Target, the large ribosomal RNA subunit accumulation protein YceD from Pseudomonadota: MLQPVEIDPRRFCRESRSWEARSDVSAFPRLAHEFTQGELSCRVAGRSDARGGLSLQLTVRGEVELTCQRCLNGMRHEVDIDRVVHLARNESELERLDALPGSDAILVGETLDLVGLLEDEVLLSLPLAAMHAEGECPV

Starting binder and first template: MKEVKKELEEIIEEYKKKLKKYPEFNDELIKALDEFQKDLIDFLKEKLGGKYQKFRREYIEIKEELRKILNEVVKEFKKKKK

Predicted starting complex, target first:
């Protein structure tokens, strides 16, 4: 099981730090029962802009196996996430940042768990019902 | 918040009704479930504003609950066919 990766999110961004991991899905505490097998390559990169705005680039790539809800056999699913999330210090800033075109924001405190954040993104990307394309169930 | 939670509970009940109404999964139901998922996240983003992250995790929990219900229905359907 992966351990939580706690960072100071604002310092991480100001210093342009990055974090990477390549791990089997069974190593992710919140993903282990969603996938039967697979491997994910993850990256989090801190950014800052000229005005002092801070953001994280979140990247998750990999092929995993879900259970088809129609036939209950395994099905291939490609995880392909590339998102930028802005850091907000309070709810007013969160609302302002979240309203910007093509952007998303999160409220951060003194620490942020990178593994938990990446797990959120993967879980949010999953379909409500995983199914083979029409006619592709093996039986 | 109280109104949002009530609306989410109504949405979950509609999902349960749709699953129990169908003897088989067909592509029309699957399309409706995909649209349901997209509408739900857009709804949460519009309603929640500055508390979006808290409700992102609640949305994840709701998706997990709906998937469990779907699995139970599929298992029961396969038992009936045997």
């Amino acid at each position: 099981m992966l351990q939580p990766v706690e960072i100071d999110p604002r310092r991480f961004c100001r210093e342009s730090r990055s974090w990477e991991a390549r791990s089997d899905v069974s190593a992710f505490p919140r993903l282990a029962h969603e996938f039967t097998q697979g491997e994910l390559s993850c990256r989090v990169a801190g950014r800052s802009d000229a005005r002092g705005g801070l953001s994280l680039q979140l990247t998750v790539r990999g092929e995993v196996e879900l259970t088809c809800q129609r036939c209950l056999n395994g099905m291939r699913h490609e995880v392909d996430i590339d998102r930028v999330v802005h850091l907000a210090r309070n709810e007013s800033e969160l609302e302002r940042l979240d309203a910007l075109p093509g952007s998303d924001a999160i409220l951060v405190g003194e620490t942020l768990d990178l593994v938990g954040l990446l797990e959120d993104e993967v879980l949010l990307s999953l379909p409500l019902a995983a199914m083979h394309a029409e006619g592709e169930c093996p039986v | 918040m109280k109104e949002v939670k009530k609306e989410l509970e109504e949405i979950i009940e509609e999902y349960k009704k749709k699953l129990k109404k169908y003897p088989e999964f067909n592509d029309e139901l699957i399309k409706a479930l995909d649209e349901f998922q997209k509408d739900l996240i857009d709804f949460l983003k519009e309603k929640l504003g500055g508390k979006y992250q808290k409700f992102r995790r609640e949305y994840i929990e709701i998706k997990e609950e709906l998937r469990k219900i779907l699995n139970e229905v599929v298992k029961e359907f396969k038992k009936k066919k045997k």

All structures and outcomes here came from prediction, and no affinity was measured.

The first design made the binder edits R56Y, R57S and K63L. R56 and R57 had formed salt bridges with target E121 and D120, respectively, while K63 hydrogen-bonded to the backbone of target L123, L124 and L126. With these edits, predicted binding went down. No reliable pose emerged, plausibly because so many polar anchors disappeared together. The template stayed.

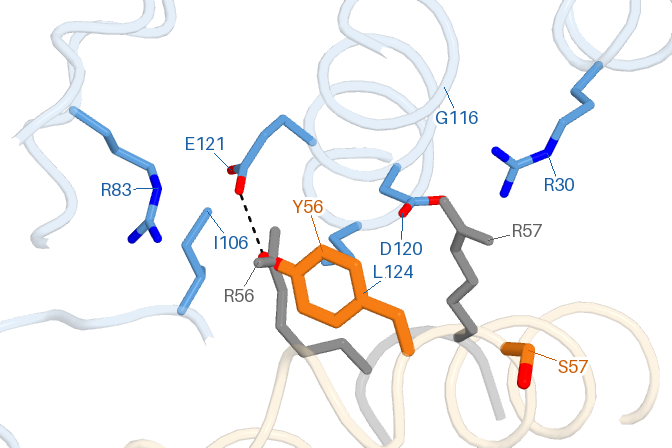
R56Y and R57S near target D120 and E121, with old side chains gray, new ones orange and target residues blue. These views use one predicted model apiece and draw its polar contacts as dashes; the text follows the consensus of the predictions, so the two can differ.

Next came K63H, E64D and L70F. Besides K63's backbone bonds, these touched binder E64, near the like-charged target E34, and binder L70, which lay against target Q69 and A129. The computed call was weaker binding. The complex could not be placed with confidence. Histidine may have lacked lysine's reach, although no edit was isolated.

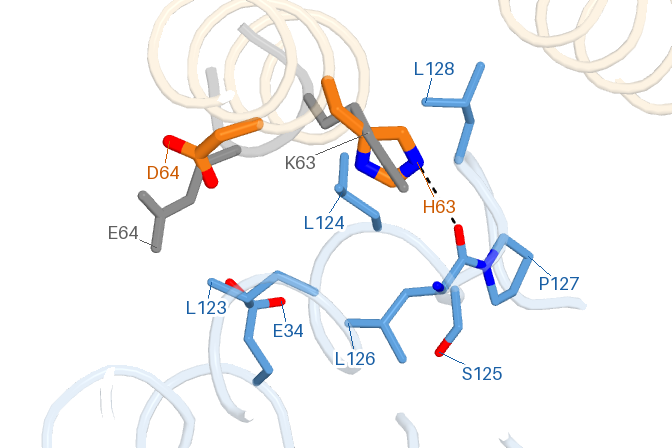
K63H and E64D near target E34 and L123 to L128.

Y52T changed a binder tyrosine that had no consistent target contact. Its predicted effect on binding was neutral. The threonine only grazed target D98, suggesting that the ring contributed little in this template, which was retained.

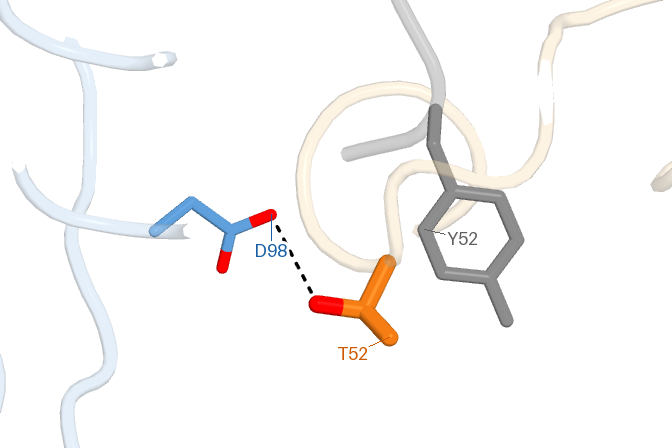
Y52T near target D98, with the old binder laid onto the new pose.

Y52V put valine at the same unengaged position. Carrying it, the binder was essentially unchanged in predicted binding. Valine found no lasting partner either, and a new salt bridge from binder D34 to target R70 brought no net gain.

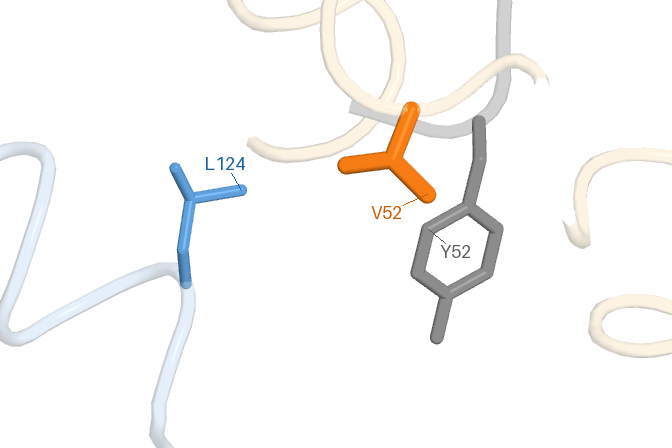
Y52V and target L124, with the old binder laid onto the new pose.

The next design combined D27R, G50A and V74D. Binder D27 had sat near the like-charged target E134, G50 lay in a loop without steady contacts, and V74 rested on target L72. This variant was predicted to bind worse. Its pose was uncertain, but placing a charge against a leucine was one plausible cost.

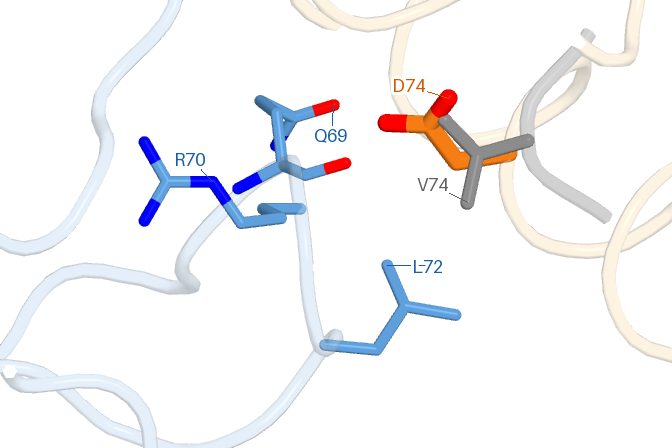
V74D near target Q69, R70 and L72.

I60L, E64S and R67Y followed. Binder I60 had nestled against target D120, L123 and L124. E64 sat near target E34, with which R67 formed a salt bridge while also bonding to the target's P127 backbone. For this trio, the prediction was looser binding. No dependable pose resulted; tyrosine's inability to form that salt bridge may have contributed.

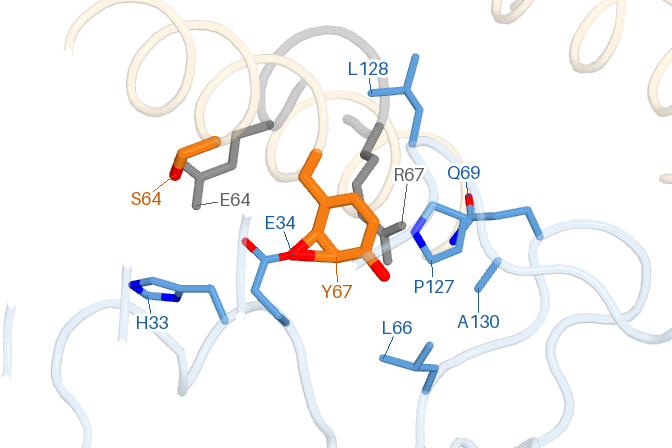
R67Y and E64S near target E34, P127 and L128.

D27V, R57Y and L70F altered the binder's acid near target E134, its salt bridge to target D120, and its contact with target Q69 and A129. When these were made, modelled binding fell. Again the pose was unresolved. Losing the bridge or crowding position 70 could have been responsible, and the starting binder remained the template.

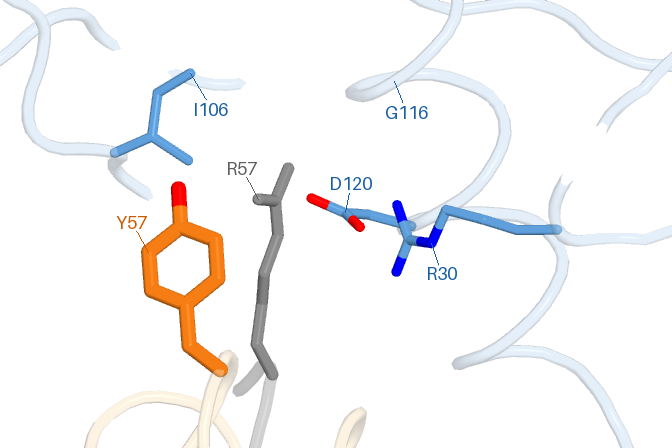
R57Y near target R30 and D120.

G50L, Q53Y and I60V changed two binder residues without steady contacts and the isoleucine against target D120, L123 and L124. The predicted call was flat. V60 kept those partners, while L50 and Y53 found none, so a smaller branched side chain apparently sufficed at 60. The edits were not kept.

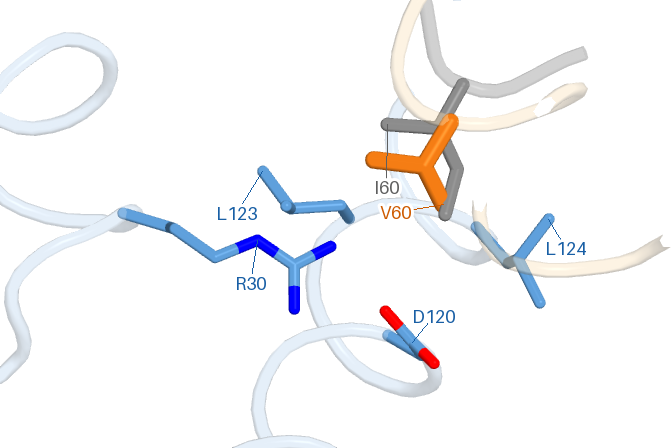
I60V near target D120, L123 and L124.

The next edits were Q37D, R57K and E64L. Binder Q37 had touched target L128 and bonded to its backbone, R57 paired with target D120, and E64 faced target E34. Their effect on predicted binding was positive. D37 and K57 preserved those polar bonds, and L64 now lay against target E34 and L123. Trading charge repulsion for nonpolar contact probably helped, though the edits were not separated. This design became the template.

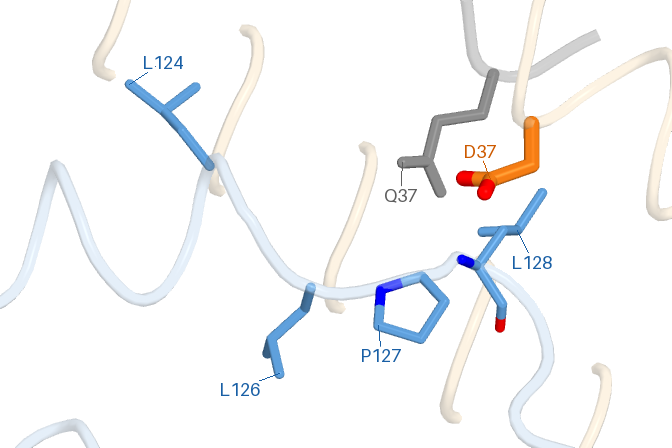
Q37D near target L126, P127 and L128.

F25Y and F36I changed binder rings that touched target Q69 and R70, and target L128, respectively. Carrying both, the binder stayed level with the template in predicted binding. Y25 only brushed its neighbours and I36 lost steady contact, suggesting that neither original contact was essential here. Neither edit was kept.

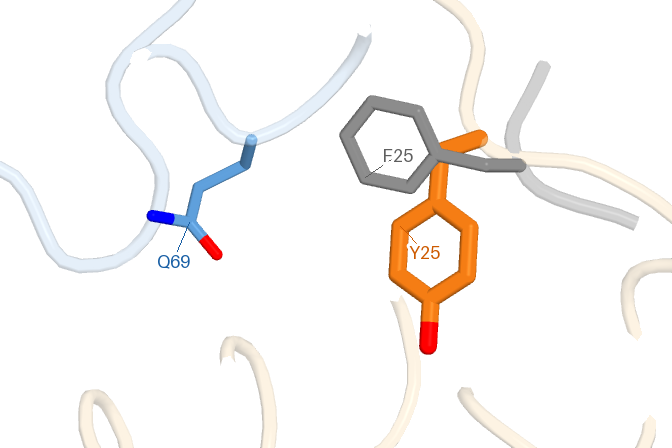
F25Y near target Q69, with the old binder laid onto the new pose.

I60M, K63F and K78T came next. Binder I60 had covered target D120, L123 and L124, K63 bonded to the backbone of target L124 and L126, and K78 bonded to the target's R70 backbone and touched its L72. The variant was predicted to bind far worse. No trustworthy pose was found. Phenylalanine's side chain cannot donate hydrogen bonds, and every design replacing K63 had now lost ground, though always alongside other edits.

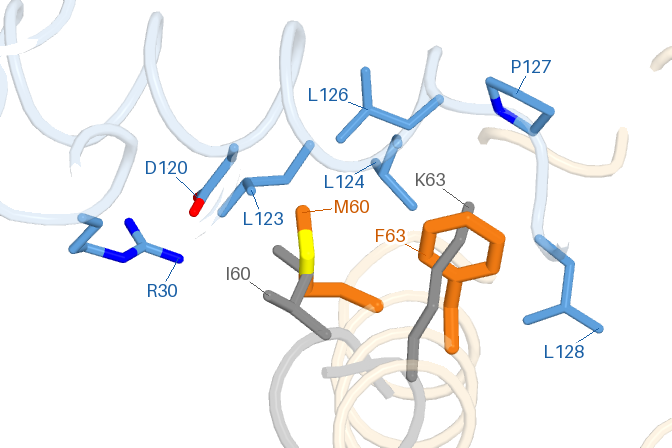
K63F and I60M near target D120, L123, L124 and L126.

Q53S and N71K followed. In the template, binder Q53 touched target L94 and hydrogen-bonded to target D98 and D104, while N71 bonded to target Q69. For this pair, the prediction was much tighter binding. S53 made only glancing contacts, but K71 formed a salt bridge with target E34, and binder K51 gained one with target E95. A second positive charge beside R67 at E34 was a likely contributor, though shortening residue 53 may also have mattered. Both edits entered the template.

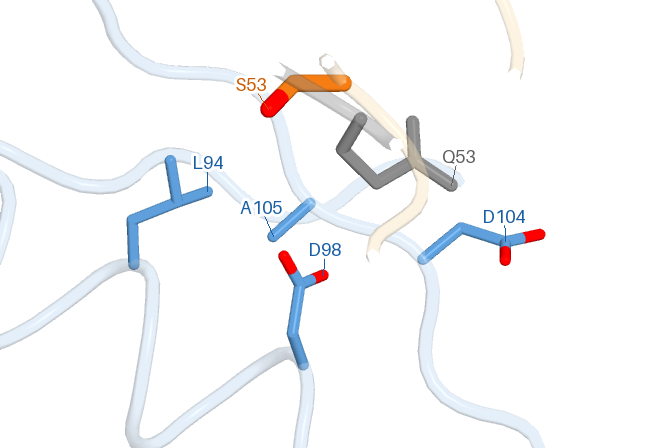
Q53S near target L94, D98, D104 and A105.

The next design carried F25Y and D37A. Binder F25 now spanned target Q69, R70, A129 and M131, and D37 touched target L128. With these edits, predicted binding dropped. A37 still reached L128, and Y25 gained a bond to the Q69 backbone but left A129 and M131. That lost packing may have mattered more in this template than the earlier F25Y design suggested, but D37A could also have been the cause. Both were discarded.

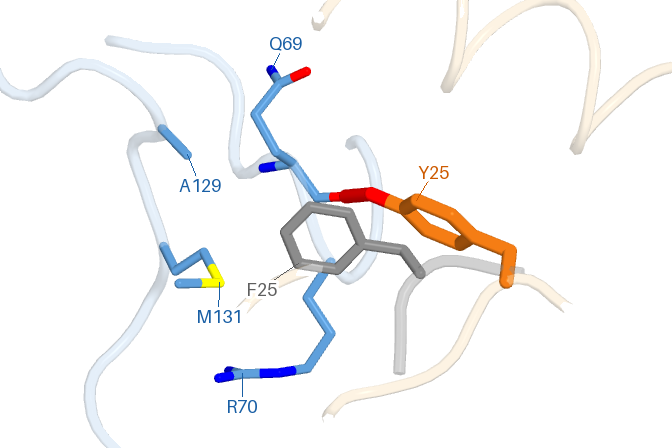
F25Y near target Q69, R70, A129 and M131.

I30M, K45R and L64M changed binder residues that touched, in turn, target M131, nothing consistently, and target E34 and L123. Here the computed call was stronger binding. M30 reached target A129 as well as M131, M64 kept the same partners, and R45 remained unengaged. Binder D27 also gained a salt bridge with target R70. Methionine's flexible length may have fitted the target's loop better. All three edits were carried forward.

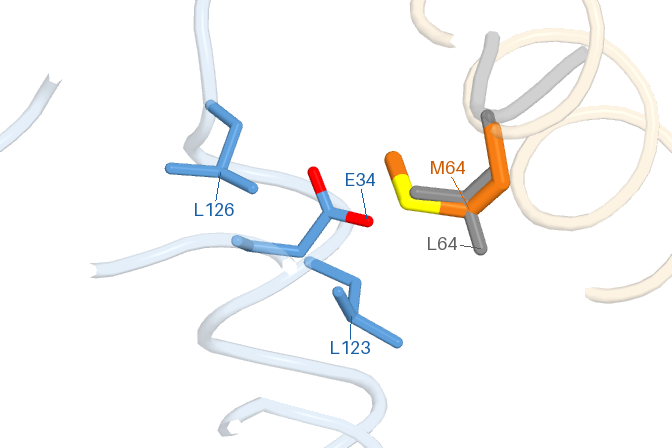
L64M near target E34, L123 and L126.

R67K and K71Q altered the binder residues that formed salt bridges with target E34. R67 also lay along target L126 and L128 and bonded to the P127 backbone. The predicted effect was strongly negative. K67 kept the backbone bond and L128 contact, but neither new residue paired with E34, and binder M64 lost touch with it too. Releasing that acid was the likely cost, and the template stood.

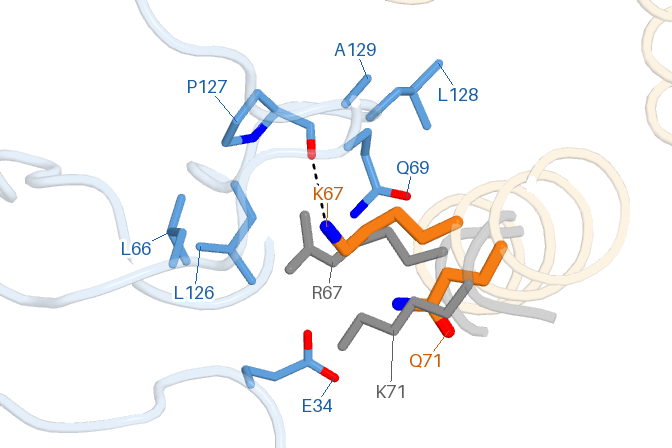
R67K and K71Q near target E34, L126, P127 and L128.

D27E lengthened the binder acid that paired with target R70. Carrying it, the binder was improved in predicted binding. E27 held the salt bridge and also touched target M131, presumably through its extra methylene. Elsewhere, binder Y52 gained a hydrogen bond to target E121 as R56 lost its bridge there. This design became the template.

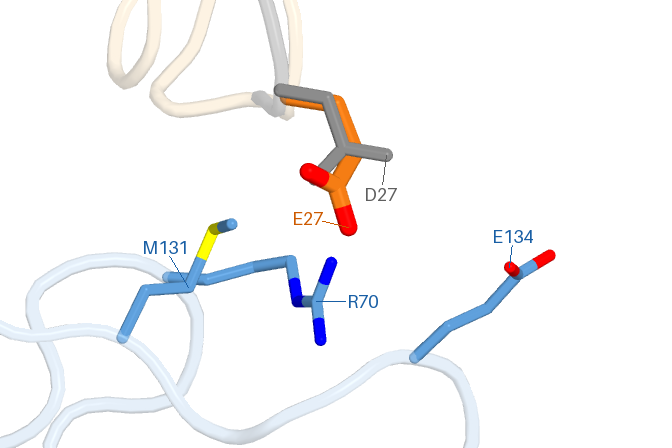
D27E near target R70, M131 and E134.

G49K replaced a binder loop glycine that had no steady target contact. This variant was predicted to bind worse. K49 found no partner, but nearby binder Y52 lost its hydrogen bond to target R83 and its packing against target D104 and I106. Glycine may have allowed a loop shape that positioned the tyrosine, so it was retained.

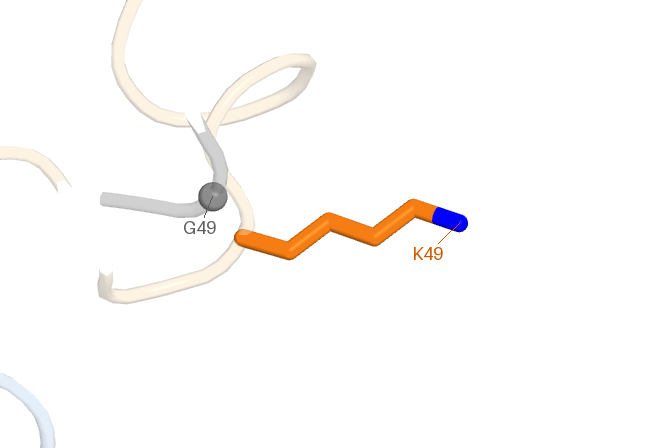
G49K, with no target residue close enough to be drawn.

G49K was then combined with K51L, at a binder lysine that only skimmed target E95 and D98. For this pair, the prediction was much looser binding than the template's. K49 remained unengaged, L51 stayed marginal, and binder K63 lost its bond to the target's L123 backbone. The larger drop than with G49K alone suggested that a positive charge near those acids helped, although the local contacts explained little.

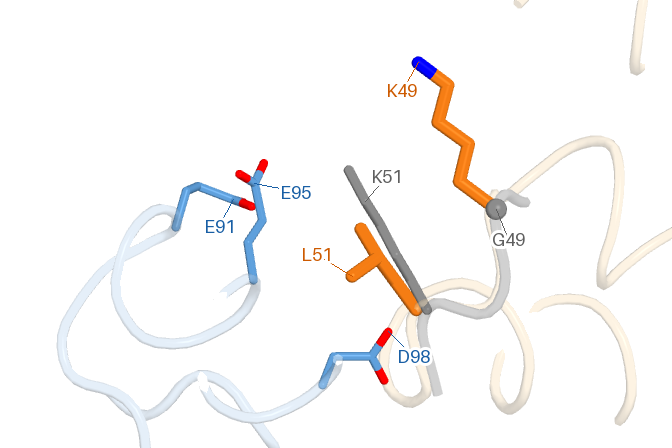
K51L and G49K near target E91, E95 and D98.

The best design was the template that gained D27E. It differed from the start by D27E, I30M, Q37D, K45R, Q53S, R57K, E64M and N71K, had a confidently modelled interface, and was predicted to bind far better.

Final sequence: MKEVKKELEEIIEEYKKKLKKYPEFNEELMKALDEFDKDLIDFLREKLGGKYSKFRKEYIEIKMELRKILKEVVKEFKKKKK

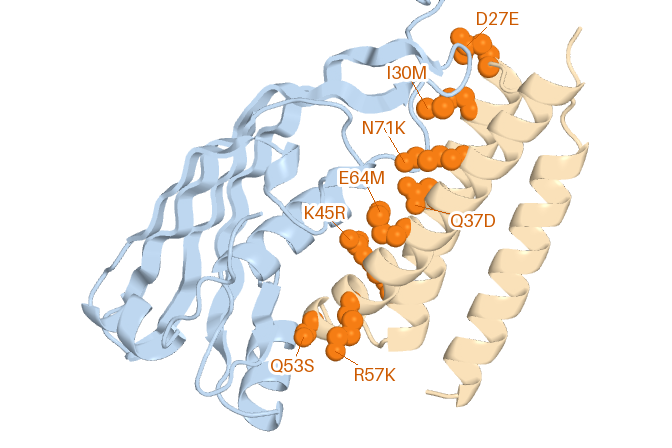
The final complex, with the target pale blue, the binder pale orange and side chains that differ from the start as orange spheres.

The predictions favored a binder helix covering the target's nonpolar stretch from L123 to A129, with hydrophobic side chains at binder 59, 60, 64, 66 and 70. Polar anchors held it: K63 against the target backbone, R67 and K71 at target E34, and R56 at target D120. At one edge, they favored binder F25, M30 and E27 around target M131, with the glutamate also pairing with target R70. At the other, binder Y52 came to rest against target R83, D104 and I106, apparently helped by glycine at 49 and perhaps lysine at 51. They argued against removing the positive charges facing target E34 or putting lysine at binder 49. Less certainly, since the edits came in groups, they also disfavored replacing binder K63, leaving an acid at 64, or placing a bulky ring at 70 or a charge at 74.